# Designing a minibinder for a GNAT acetyltransferase

The target is a GNAT family acetyltransferase from *Arenicella xantha*. Its site spans strands, helices and loops, mixing hydrophobic patches with charged side chains.

Target sequence: MMTWFTSDQQITSWGGPGFRFPLSIHSFKEDLKLSELDSFALTDQSNRLLGFGQCYERLSRCHLGRLVINPAHRGRGLIAQLMTQLITFGREKFDTNEVSLFVLNDNHSALSAYQNFGFSIEQYPEVLPLENCSYMLKTY

Starting 67-residue minibinder: MRLVFRFRSDGGGLVSAYDEREAEELLRQLRRLFLERFRRTEERFRRNGLNLSIPEFFQLIFFFSSS

Co-folded model of the target and the binder:
Amino acid sequence: MMTWFTSDQQITSWGGPGFRFPLSIHSFKEDLKLSELDSFALTDQSNRLLGFGQCYERLSRCHLGRLVINPAHRGRGLIAQLMTQLITFGREKFDTNEVSLFVLNDNHSALSAYQNFGFSIEQYPEVLPLENCSYMLKTY
Amino acid sequence: MRLVFRFRSDGGGLVSAYDEREAEELLRQLRRLFLERFRRTEERFRRNGLNLSIPEFFQLIFFFSSS
Repeated sequence: MMTWFTSDQQITSWGGPGFRFPLSIHSFKEDLKLSELDSFALTDQSNRLLGFGQCYERLSRCHLGRLVINPAHRGRGLIAQLMTQLITFGREKFDTNEVSLFVLNDNHSALSAYQNFGFSIEQYPEVLPLENCSYMLKTY
Repeated sequence: MRLVFRFRSDGGGLVSAYDEREAEELLRQLRRLFLERFRRTEERFRRNGLNLSIPEFFQLIFFFSSS
């Protein structure tokens, strides 16, 4: 882990900017594109962060990205709650019934969670960001 | 549970559910979550025998989520 975070090279982003390392609070805020992308934080009554996600238009679809759940709160159905909120917002804003995301092929728990939510693997019409990922789609 | 804020850049101004100090604290929490996610993904890759360069690893994390 530390060897990866000592790199000063900016990661070439596929379809958007990557994160710069070392991950400073300033570079993280800029690279997350908070002023550009619709971003949602899921918090409890004490303002503890439970989850986060973004949505934006990709291929005329509501694309979900940078989804994260606080690992201390896994097993509570939070990913489904977060995605539901993002999808309700993004379907209206982007005037679409199609929702998409990328998932790493080796992340079996995420893949299962997305399939249980109703996503299925679909062909991506461009070169995938990496060889070991899948494009998933849910249509409403 | 509370869905708390949205940021916009469409020229209409920023919409936030919190003051700036609260938003900065949430950003610090979020940065810690992303760092932990990077660490867990790296650990999973090493466990599975996958060998990625640093740029490929960061590009993967940028586009993907965990559950």

All structures and binding changes here come from computation, not experiment. Each trial makes replacements in the current lead, the best binder so far.

## Trial 1

The replacements p.Ile54Phe, in helix 2, and p.Ile61Asp, in the following loop, alter residues without steady target contacts. Here the pair keeps predicted binding steady, and the starting design remains the current lead. The pose shifts, but Phe54 finds no partner and Asp61 only grazes target Arg66 and Leu104, which may explain the indifference.

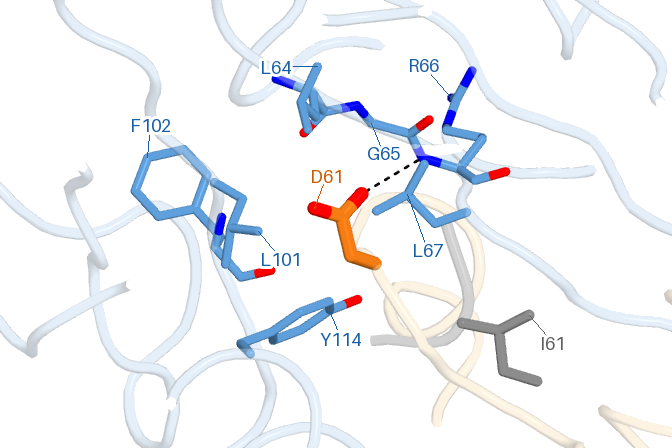
The p.Ile61Asp site near target Arg66 and Phe102, with the old binder overlaid on the new pose (old side chain gray, new orange, target residues blue). Dashes in these pictures mark polar contacts in a single prediction; the description keeps to bonds found in a majority of the models.

## Trial 2

This trial combines p.Leu33Arg, p.Arg44Lys and p.Glu56Gln. In helix 1, Leu33 rests against target Leu49, Val68 and Asn70, while Arg44 forms a salt bridge with target Asp106. Glu56 has no steady partner. Should these replacements be made, recognition of the target is predicted to deteriorate. No reliable pose emerges, though a charge beside hydrophobic residues is one plausible cost.

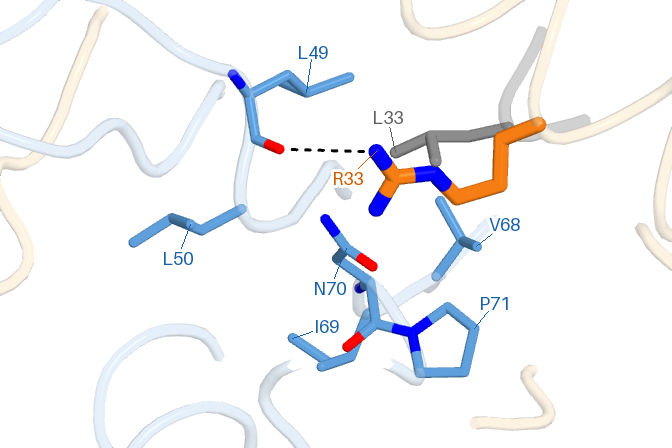
The p.Leu33Arg site beside target Leu49, Val68 and Asn70.

## Trial 3

Both p.Leu30Asn and p.Arg31Phe lie in helix 1. Leu30 sits against target Phe28, Leu49 and Phe52; Arg31 touches target Ile25 and Phe28 and hydrogen-bonds to the Leu23 backbone. The variant is predicted to bind far less strongly than the current lead. Its pose is uncertain, but asparagine probably suits the hydrophobic patch poorly, and a phenylalanine side chain cannot donate that hydrogen bond.

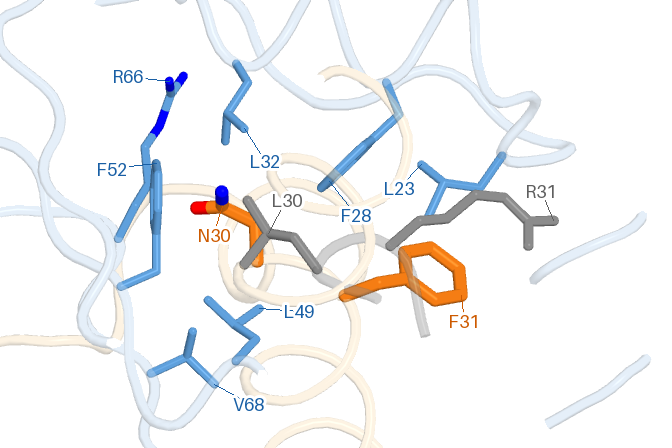
The p.Leu30Asn and p.Arg31Phe variant overlaid on the earlier pose, near target Leu23, Phe28 and Phe52.

## Trial 4

Near the chain ends, p.Met1Leu and p.Ser65Phe replace residues with faint contacts: Met1 with target Thr43, Ser65 with target Leu67 and Val68. Here predicted binding holds about level, and neither replacement is kept. In a shifted pose, Leu1 meets target Leu50 and Leu78, and Phe65 meets target Arg66. Why this added packing brings no gain is unclear.

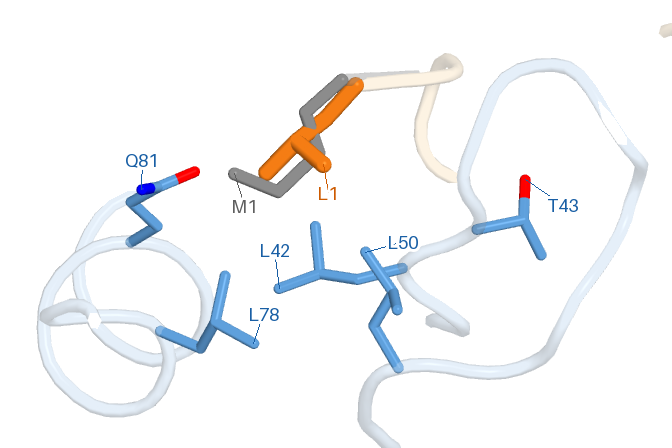
The p.Met1Leu site with target Leu50 and Leu78.

## Trial 5

Next come p.Gln29Phe and p.Glu56Met. Gln29, in helix 1, hydrogen-bonds to the target backbone at Asn47 and Leu49, whereas Glu56 lacks a steady contact. With these replacements, recognition is expected to deteriorate. The variant cannot be placed with confidence; losing glutamine's side-chain hydrogen bonding is a likely cause.

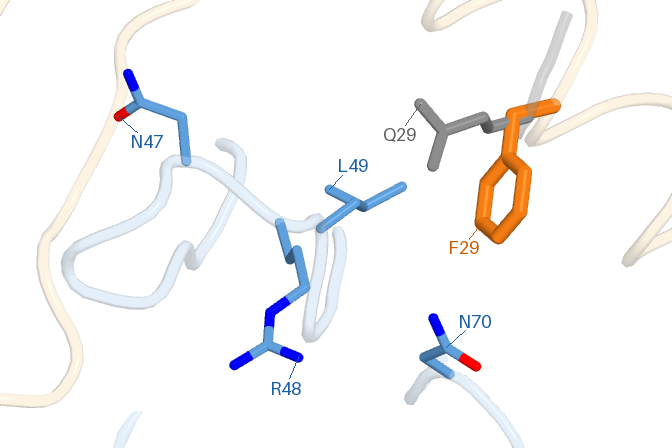
The p.Gln29Phe site beside target Asn47, Arg48 and Leu49.

## Trial 6

The replacements are p.Ser9Asp, p.Gln59Ser and p.Ser65Arg. Loop residue Ser9 hydrogen-bonds to the backbone of target Ser35, while Gln59 brushes target Leu130 and Ser65 brushes target Leu67 and Val68. In the prediction, the variant binds less strongly than the current lead. No dependable pose is available, but aspartate cannot donate a hydrogen bond as serine's hydroxyl can, which may contribute.

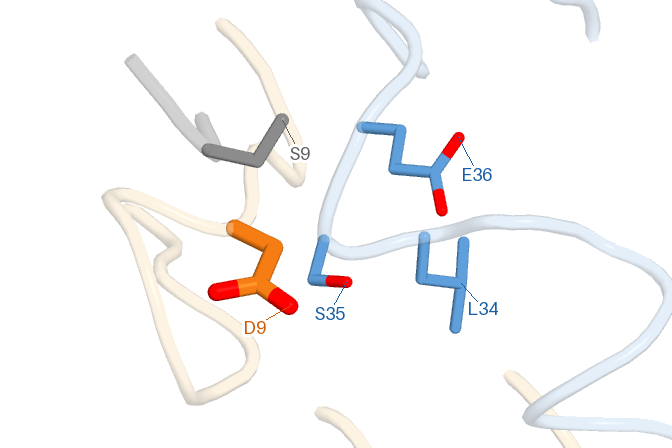
The p.Ser9Asp variant overlaid on the earlier pose, near target Leu34, Ser35 and Glu36.

## Trial 7

The binder's first strand receives p.Leu3Phe and p.Arg6Ile. Leu3 grazes target Ala41 and Leu42; Arg6 forms a salt bridge with target Asp38 and lies against Phe40 and Phe89. Here the replacements keep modelled binding steady and are not retained. The pose shifts: Phe3 meets target Leu42, Leu82 and Gln85, while Ile6 meets target Leu34, Ala41 and Phe52 and pairs with the Ser39 backbone. These contacts may offset the lost salt bridge.

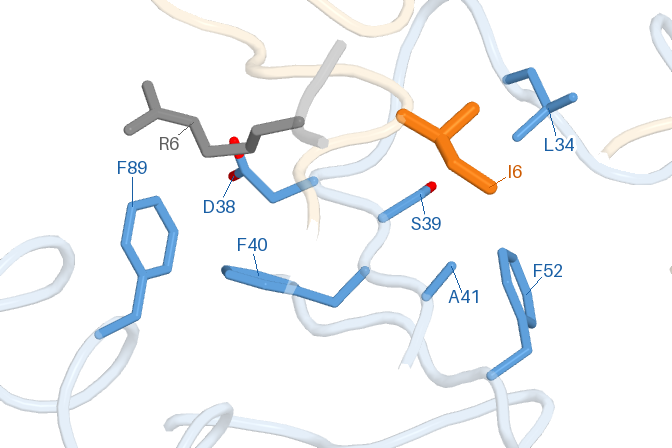
The p.Arg6Ile site among target Leu34, Asp38, Ser39 and Phe52.

## Trial 8

This trial joins p.Leu3Arg, p.Glu22Arg and p.Ile61Asp. Leu3 lightly touches target Ala41 and Leu42, Glu22 in helix 1 grazes target Asn47, and Ile61 has no steady partner. Should all three be made, recognition is predicted to improve, so this variant becomes the current lead.

In the shifted pose, Arg3 makes a backbone-to-backbone hydrogen bond with target Thr43 and rests against Gln45, while binder Arg2 gains a hydrogen bond to target Gln81. Binder Arg22 and Asp61 make only marginal contacts. Better strand pairing is a plausible reason, although no replacement is tested alone.

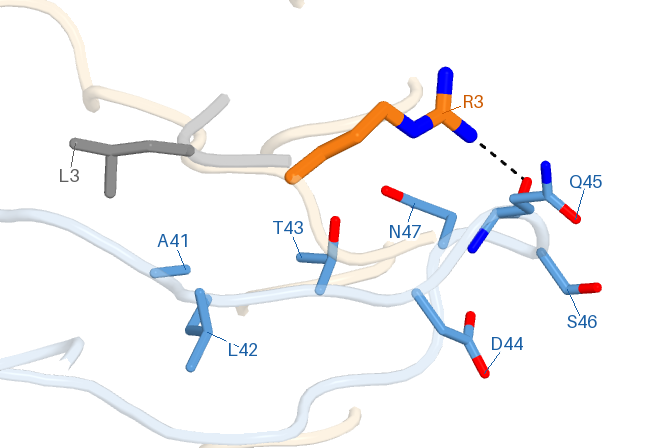
The p.Leu3Arg site alongside target Thr43 and Gln45.

## Trial 9

Consider p.Arg8Tyr, p.Arg31Asn and p.Glu42Ile. Loop residue Arg8 brushes target Leu34 and Ser35, Arg31 engages target Leu23, Ile25 and Phe28, and Glu42 makes no steady contact. The variant is computed to bind less strongly than the current lead. Asn31 keeps the hydrogen bond to target Leu23, but Tyr8 now pairs with target Ala41 and Thr43, and binder Arg2 and Phe7 lose contacts. The strand appears to slip into a poorer register.

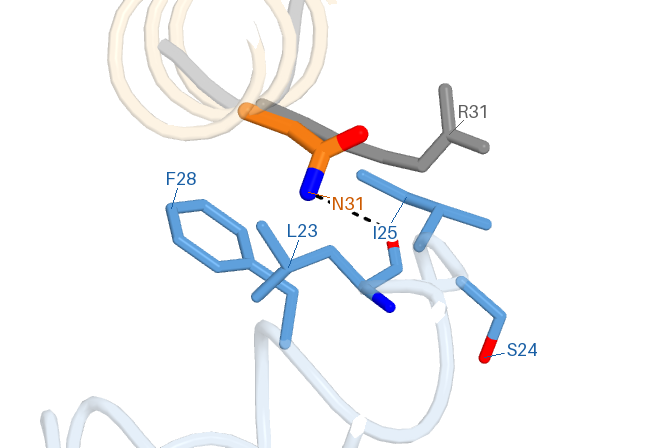
The p.Arg31Asn site near target Leu23, Ile25 and Phe28.

## Trial 10

Two leucines change in p.Leu26Asn and p.Leu60Arg. Leu26, in helix 1, lies against target Thr43, Asn47 and Leu49; loop residue Leu60 contacts target Phe102, Leu104, Leu130 and Cys133. Here the pair lowers predicted binding. The pose shifts, Asn26 hydrogen-bonds to target Asn47, and Arg60 finds no steady partner. The new polar bonds apparently cannot repay the lost hydrophobic packing.

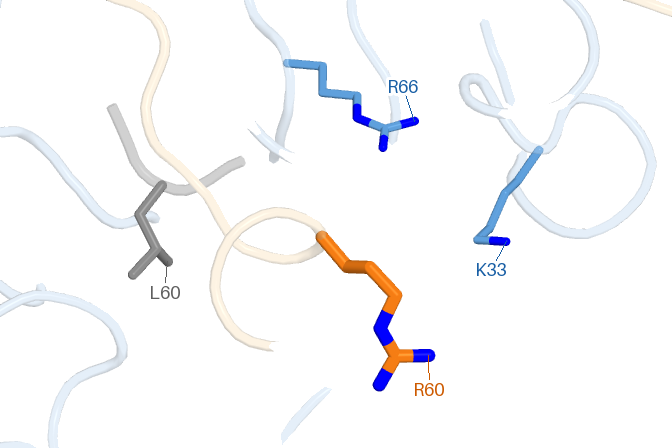
The p.Leu60Arg site with target Lys33 and Arg66, the old binder overlaid on the new pose.

## Trial 11

Helix 2 receives p.Glu56Trp and p.Gln59Gly. Glu56 skims target Ile11, Trp14 and Leu130, and Gln59 skims target Trp14, Gly15 and Arg66. Should both be made, recognition is expected to continue essentially unaltered, so the current lead stands. Neither new residue holds a contact in the shifted pose, and the old contacts were probably too light to matter much.

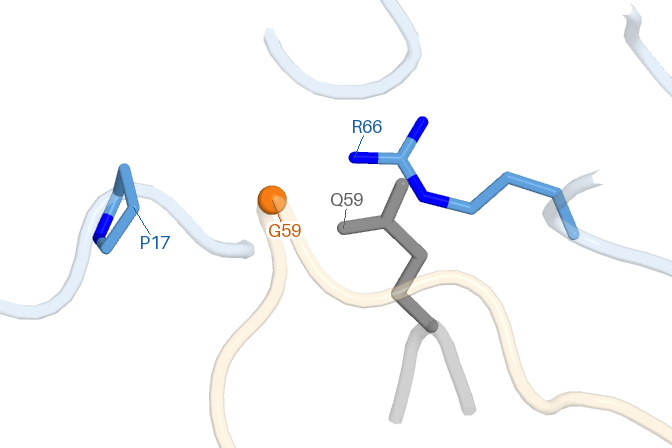
The p.Gln59Gly site near target Pro17 and Arg66, the old binder overlaid on the new pose.

## Trial 12

The replacements are p.Arg2Ile and p.Phe34Met. Arg2 touches target Leu50 and Leu78 and hydrogen-bonds to Gln81; Phe34, in helix 1, contacts target Phe19, Phe28, Leu32 and Val68. The variant is predicted to bind more strongly than the current lead and takes its place.

With a shift in pose, Ile2 settles against target Leu42, Leu50 and Leu78, while Met34 retains only target Val68. A branched hydrocarbon plausibly suits the leucine cluster better than arginine, but the two replacements' effects cannot be separated.

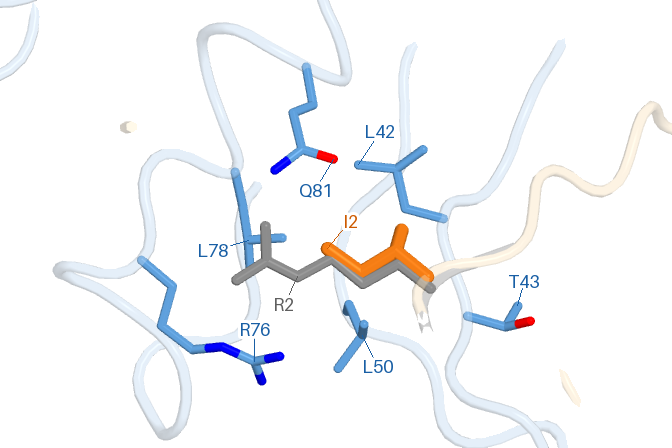
The p.Arg2Ile site among target Leu42, Leu50, Leu78 and Gln81.

## Trial 13

In helix 1, p.Glu24Leu and p.Glu25Met replace two acids. Glu24 forms a salt bridge with target Lys29, and Glu25 grazes target Asn47. Here computed binding stays about the same, and neither replacement is kept. Leu24 only brushes target Ile25, and Met25 target Asn47. The salt bridge may be worth little, or packing gained by binder Leu27 and Leu60 may compensate.

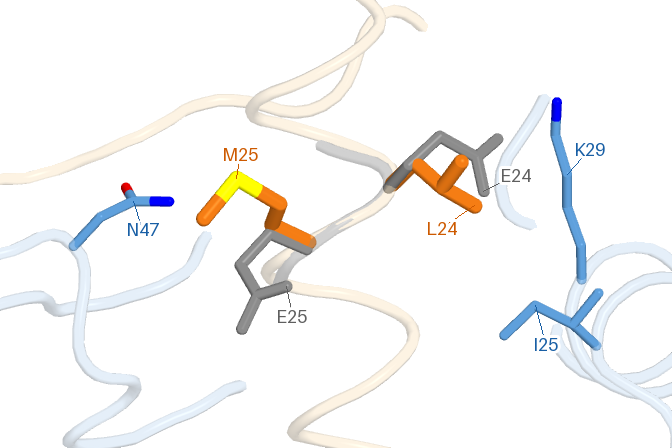
The p.Glu24Leu and p.Glu25Met sites near target Ile25, Lys29 and Asn47.

## Trial 14

This trial pairs p.Arg37Glu with p.Pro55Arg. Arg37, in helix 1, scarcely reaches target Val68; Pro55, in helix 2, rests on target Phe21. With both made, recognition is predicted to improve, and the variant becomes the current lead.

Arg55 keeps the contact with target Phe21 and adds a salt bridge to Asp8, while Glu37 has no steady partner. Elsewhere, binder Met34 reaches target Phe52, and binder Asp61 pairs with the backbone of target Arg66. Arginine's long chain and charged tip seem suited to an aromatic ring beside an acid, though the gain belongs to both replacements together.

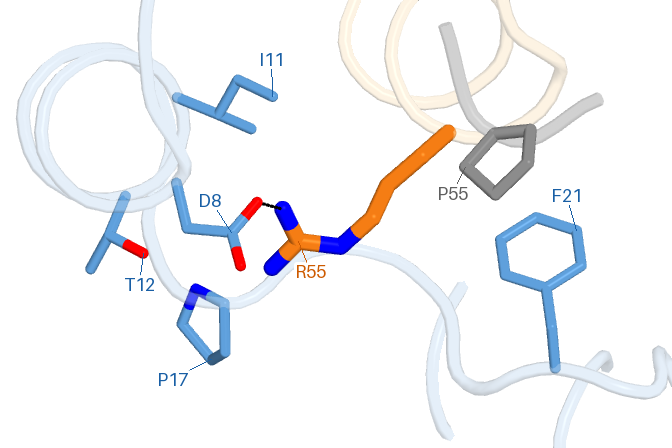
The p.Pro55Arg site with target Asp8 and Phe21.

## Trial 15

Two loop positions change through p.Leu50Arg and p.Ser65Phe. Binder Leu50 lies against target Trp4, and Ser65 grazes target Ile69. The variant is modelled to bind about as strongly as the current lead, which stays. Arg50 merely brushes target Glu131 and Asn132, and Phe65 target Leu67 and Ile69, suggesting that both positions are peripheral.

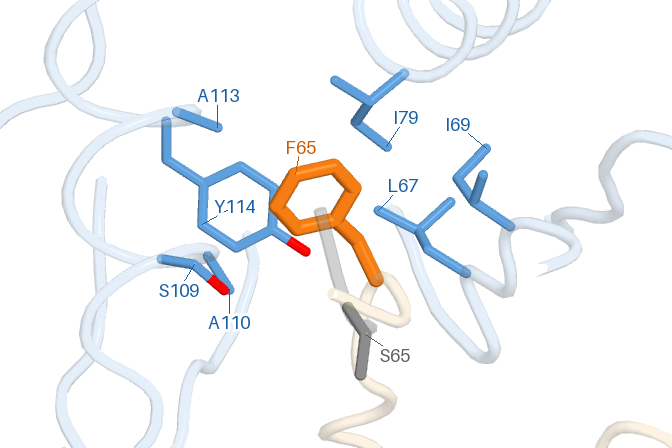
The p.Ser65Phe site near target Leu67 and Ile69.

## Trial 16

Next are p.Val4Phe, p.Arg31Leu and p.Arg40Ala. Strand residue Val4 touches target Phe40 and Gln85, Arg31 engages target Leu23, Ile25 and Phe28, and Arg40 sits near the like charge of target Arg74. Here the set keeps predicted binding steady and is not adopted. Phe4 adds target Leu42, Leu31 keeps only target Phe28, and Ala40 has no steady contact. Added packing and reduced repulsion may balance the lost hydrogen bond to target Leu23.

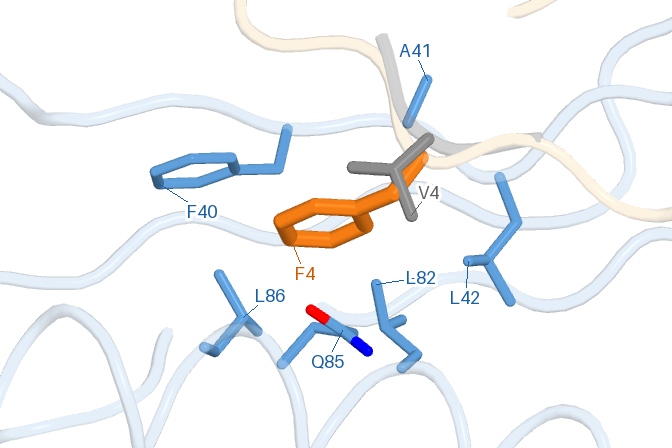
The p.Val4Phe site beside target Phe40, Leu42 and Gln85.

## Trial 17

The replacements are p.Phe5Thr, p.Leu26Gln and p.Arg44Lys. Phe5 pairs with the backbone of target Ala41, Leu26 contacts target Thr43, Asn47 and Leu49, and Arg44 bridges to target Asp106. Should these be made, recognition is expected to deteriorate. Thr5 preserves the backbone bond, but Gln26 trades packing for a hydrogen bond to target Asn47, and Lys44 loses the salt bridge. Either loss could matter, echoing trials 10 and 2.

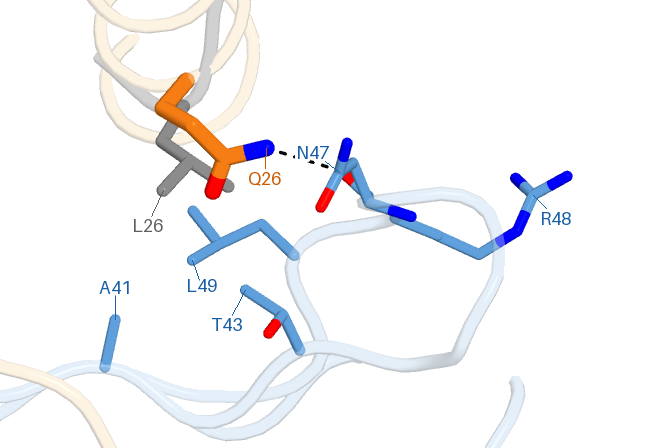
The p.Leu26Gln site with target Thr43, Asn47 and Leu49.

## Trial 18

This trial combines p.Arg6Asn, p.Leu30Glu and p.Met34Ile. Arg6 bridges to target Asp38, Leu30 contacts target Phe28, Leu49 and Phe52, and Met34 contacts target Phe28, Phe52, Arg66 and Val68. The variant is predicted to bind far less strongly than the current lead. Asn6 loses the salt bridge, Ile34 keeps only target Phe28, and Glu30 lies against target Phe28 and Phe52. Holding a carboxylate against these rings is probably costly, on top of the other losses.

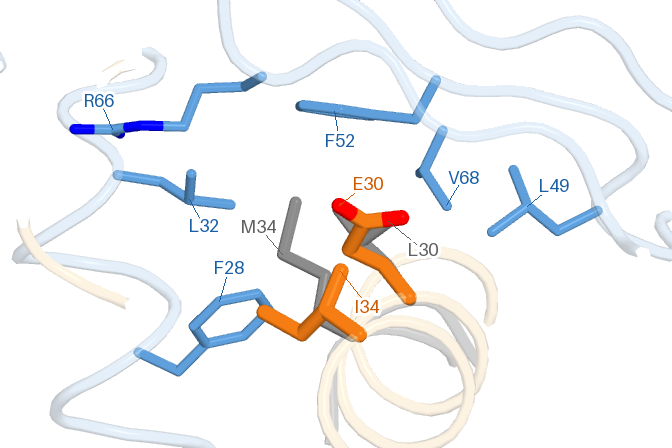
The p.Leu30Glu and p.Met34Ile sites near target Phe28, Leu49, Phe52 and Val68.

## Trial 19

Consider p.Glu24Leu, p.Leu30Gln and p.Phe64Leu. Glu24 now only grazes target Lys29, and Leu30 occupies its hydrophobic patch. Loop residue Phe64 nestles among target Leu67, Ile69, Ile79, Ala110, Ala113 and Tyr114. Here the replacements lower predicted binding sharply, leaving no trustworthy pose. Since p.Glu24Leu is tolerated in trial 13, the likelier causes are polarity at position 30, a smaller side chain at 64, or both.

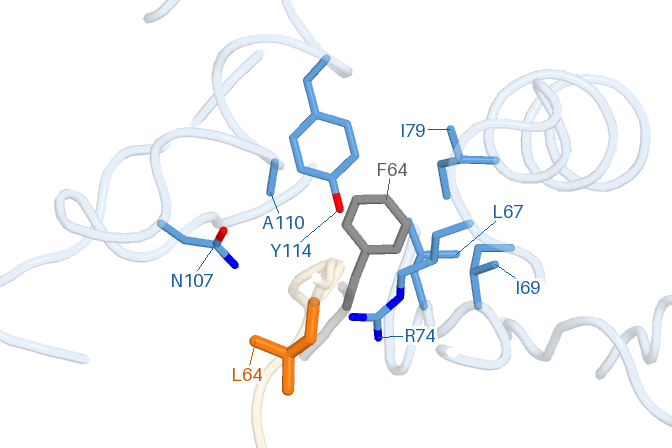
The p.Phe64Leu site among target Leu67, Ile69, Ile79 and Tyr114.

## What the target favors

The best design comes from trial 14 and is predicted to bind far better than the start. It carries p.Arg2Ile, p.Leu3Arg, p.Glu22Arg, p.Phe34Met, p.Arg37Glu, p.Pro55Arg and p.Ile61Asp.

Final sequence: MIRVFRFRSDGGGLVSAYDERRAEELLRQLRRLMLEEFRRTEERFRRNGLNLSIREFFQLDFFFSSS

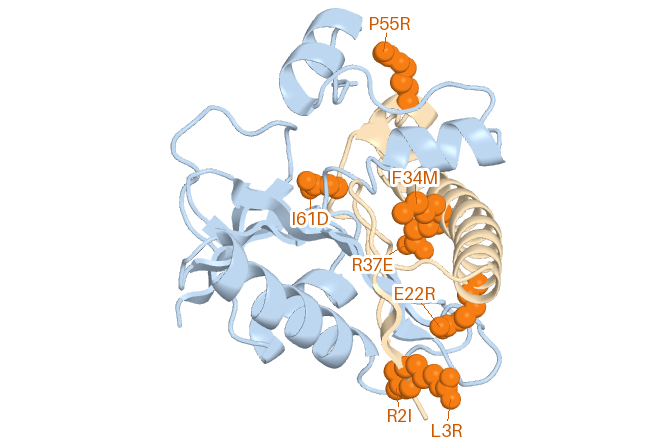
The final complex, with the target pale blue, the binder pale orange and side chains that differ from the start as orange spheres.

The predictions favor a binder strand whose backbone pairs with target Ala41 and Thr43, preceded by a hydrophobic residue at position 2 for the target's leucine cluster. In helix 1, they favor leucines at 26, 30 and 33, a hydrogen-bonding glutamine at 29, and arginine at 44 for target Asp106. Further along, they favor arginine at 55, beside target Asp8 and Phe21, and phenylalanine at 64, against target Ile79 and Tyr114. Because replacements come in groups, each assignment is an inference.

The clearest thing to avoid is a polar or charged residue at binder position 30, a feature of every large predicted loss. The predictions also disfavor amides at 26 and changes that pull the strand far out of register, while extra bulk at lightly engaged positions such as 65 brings no evident gain.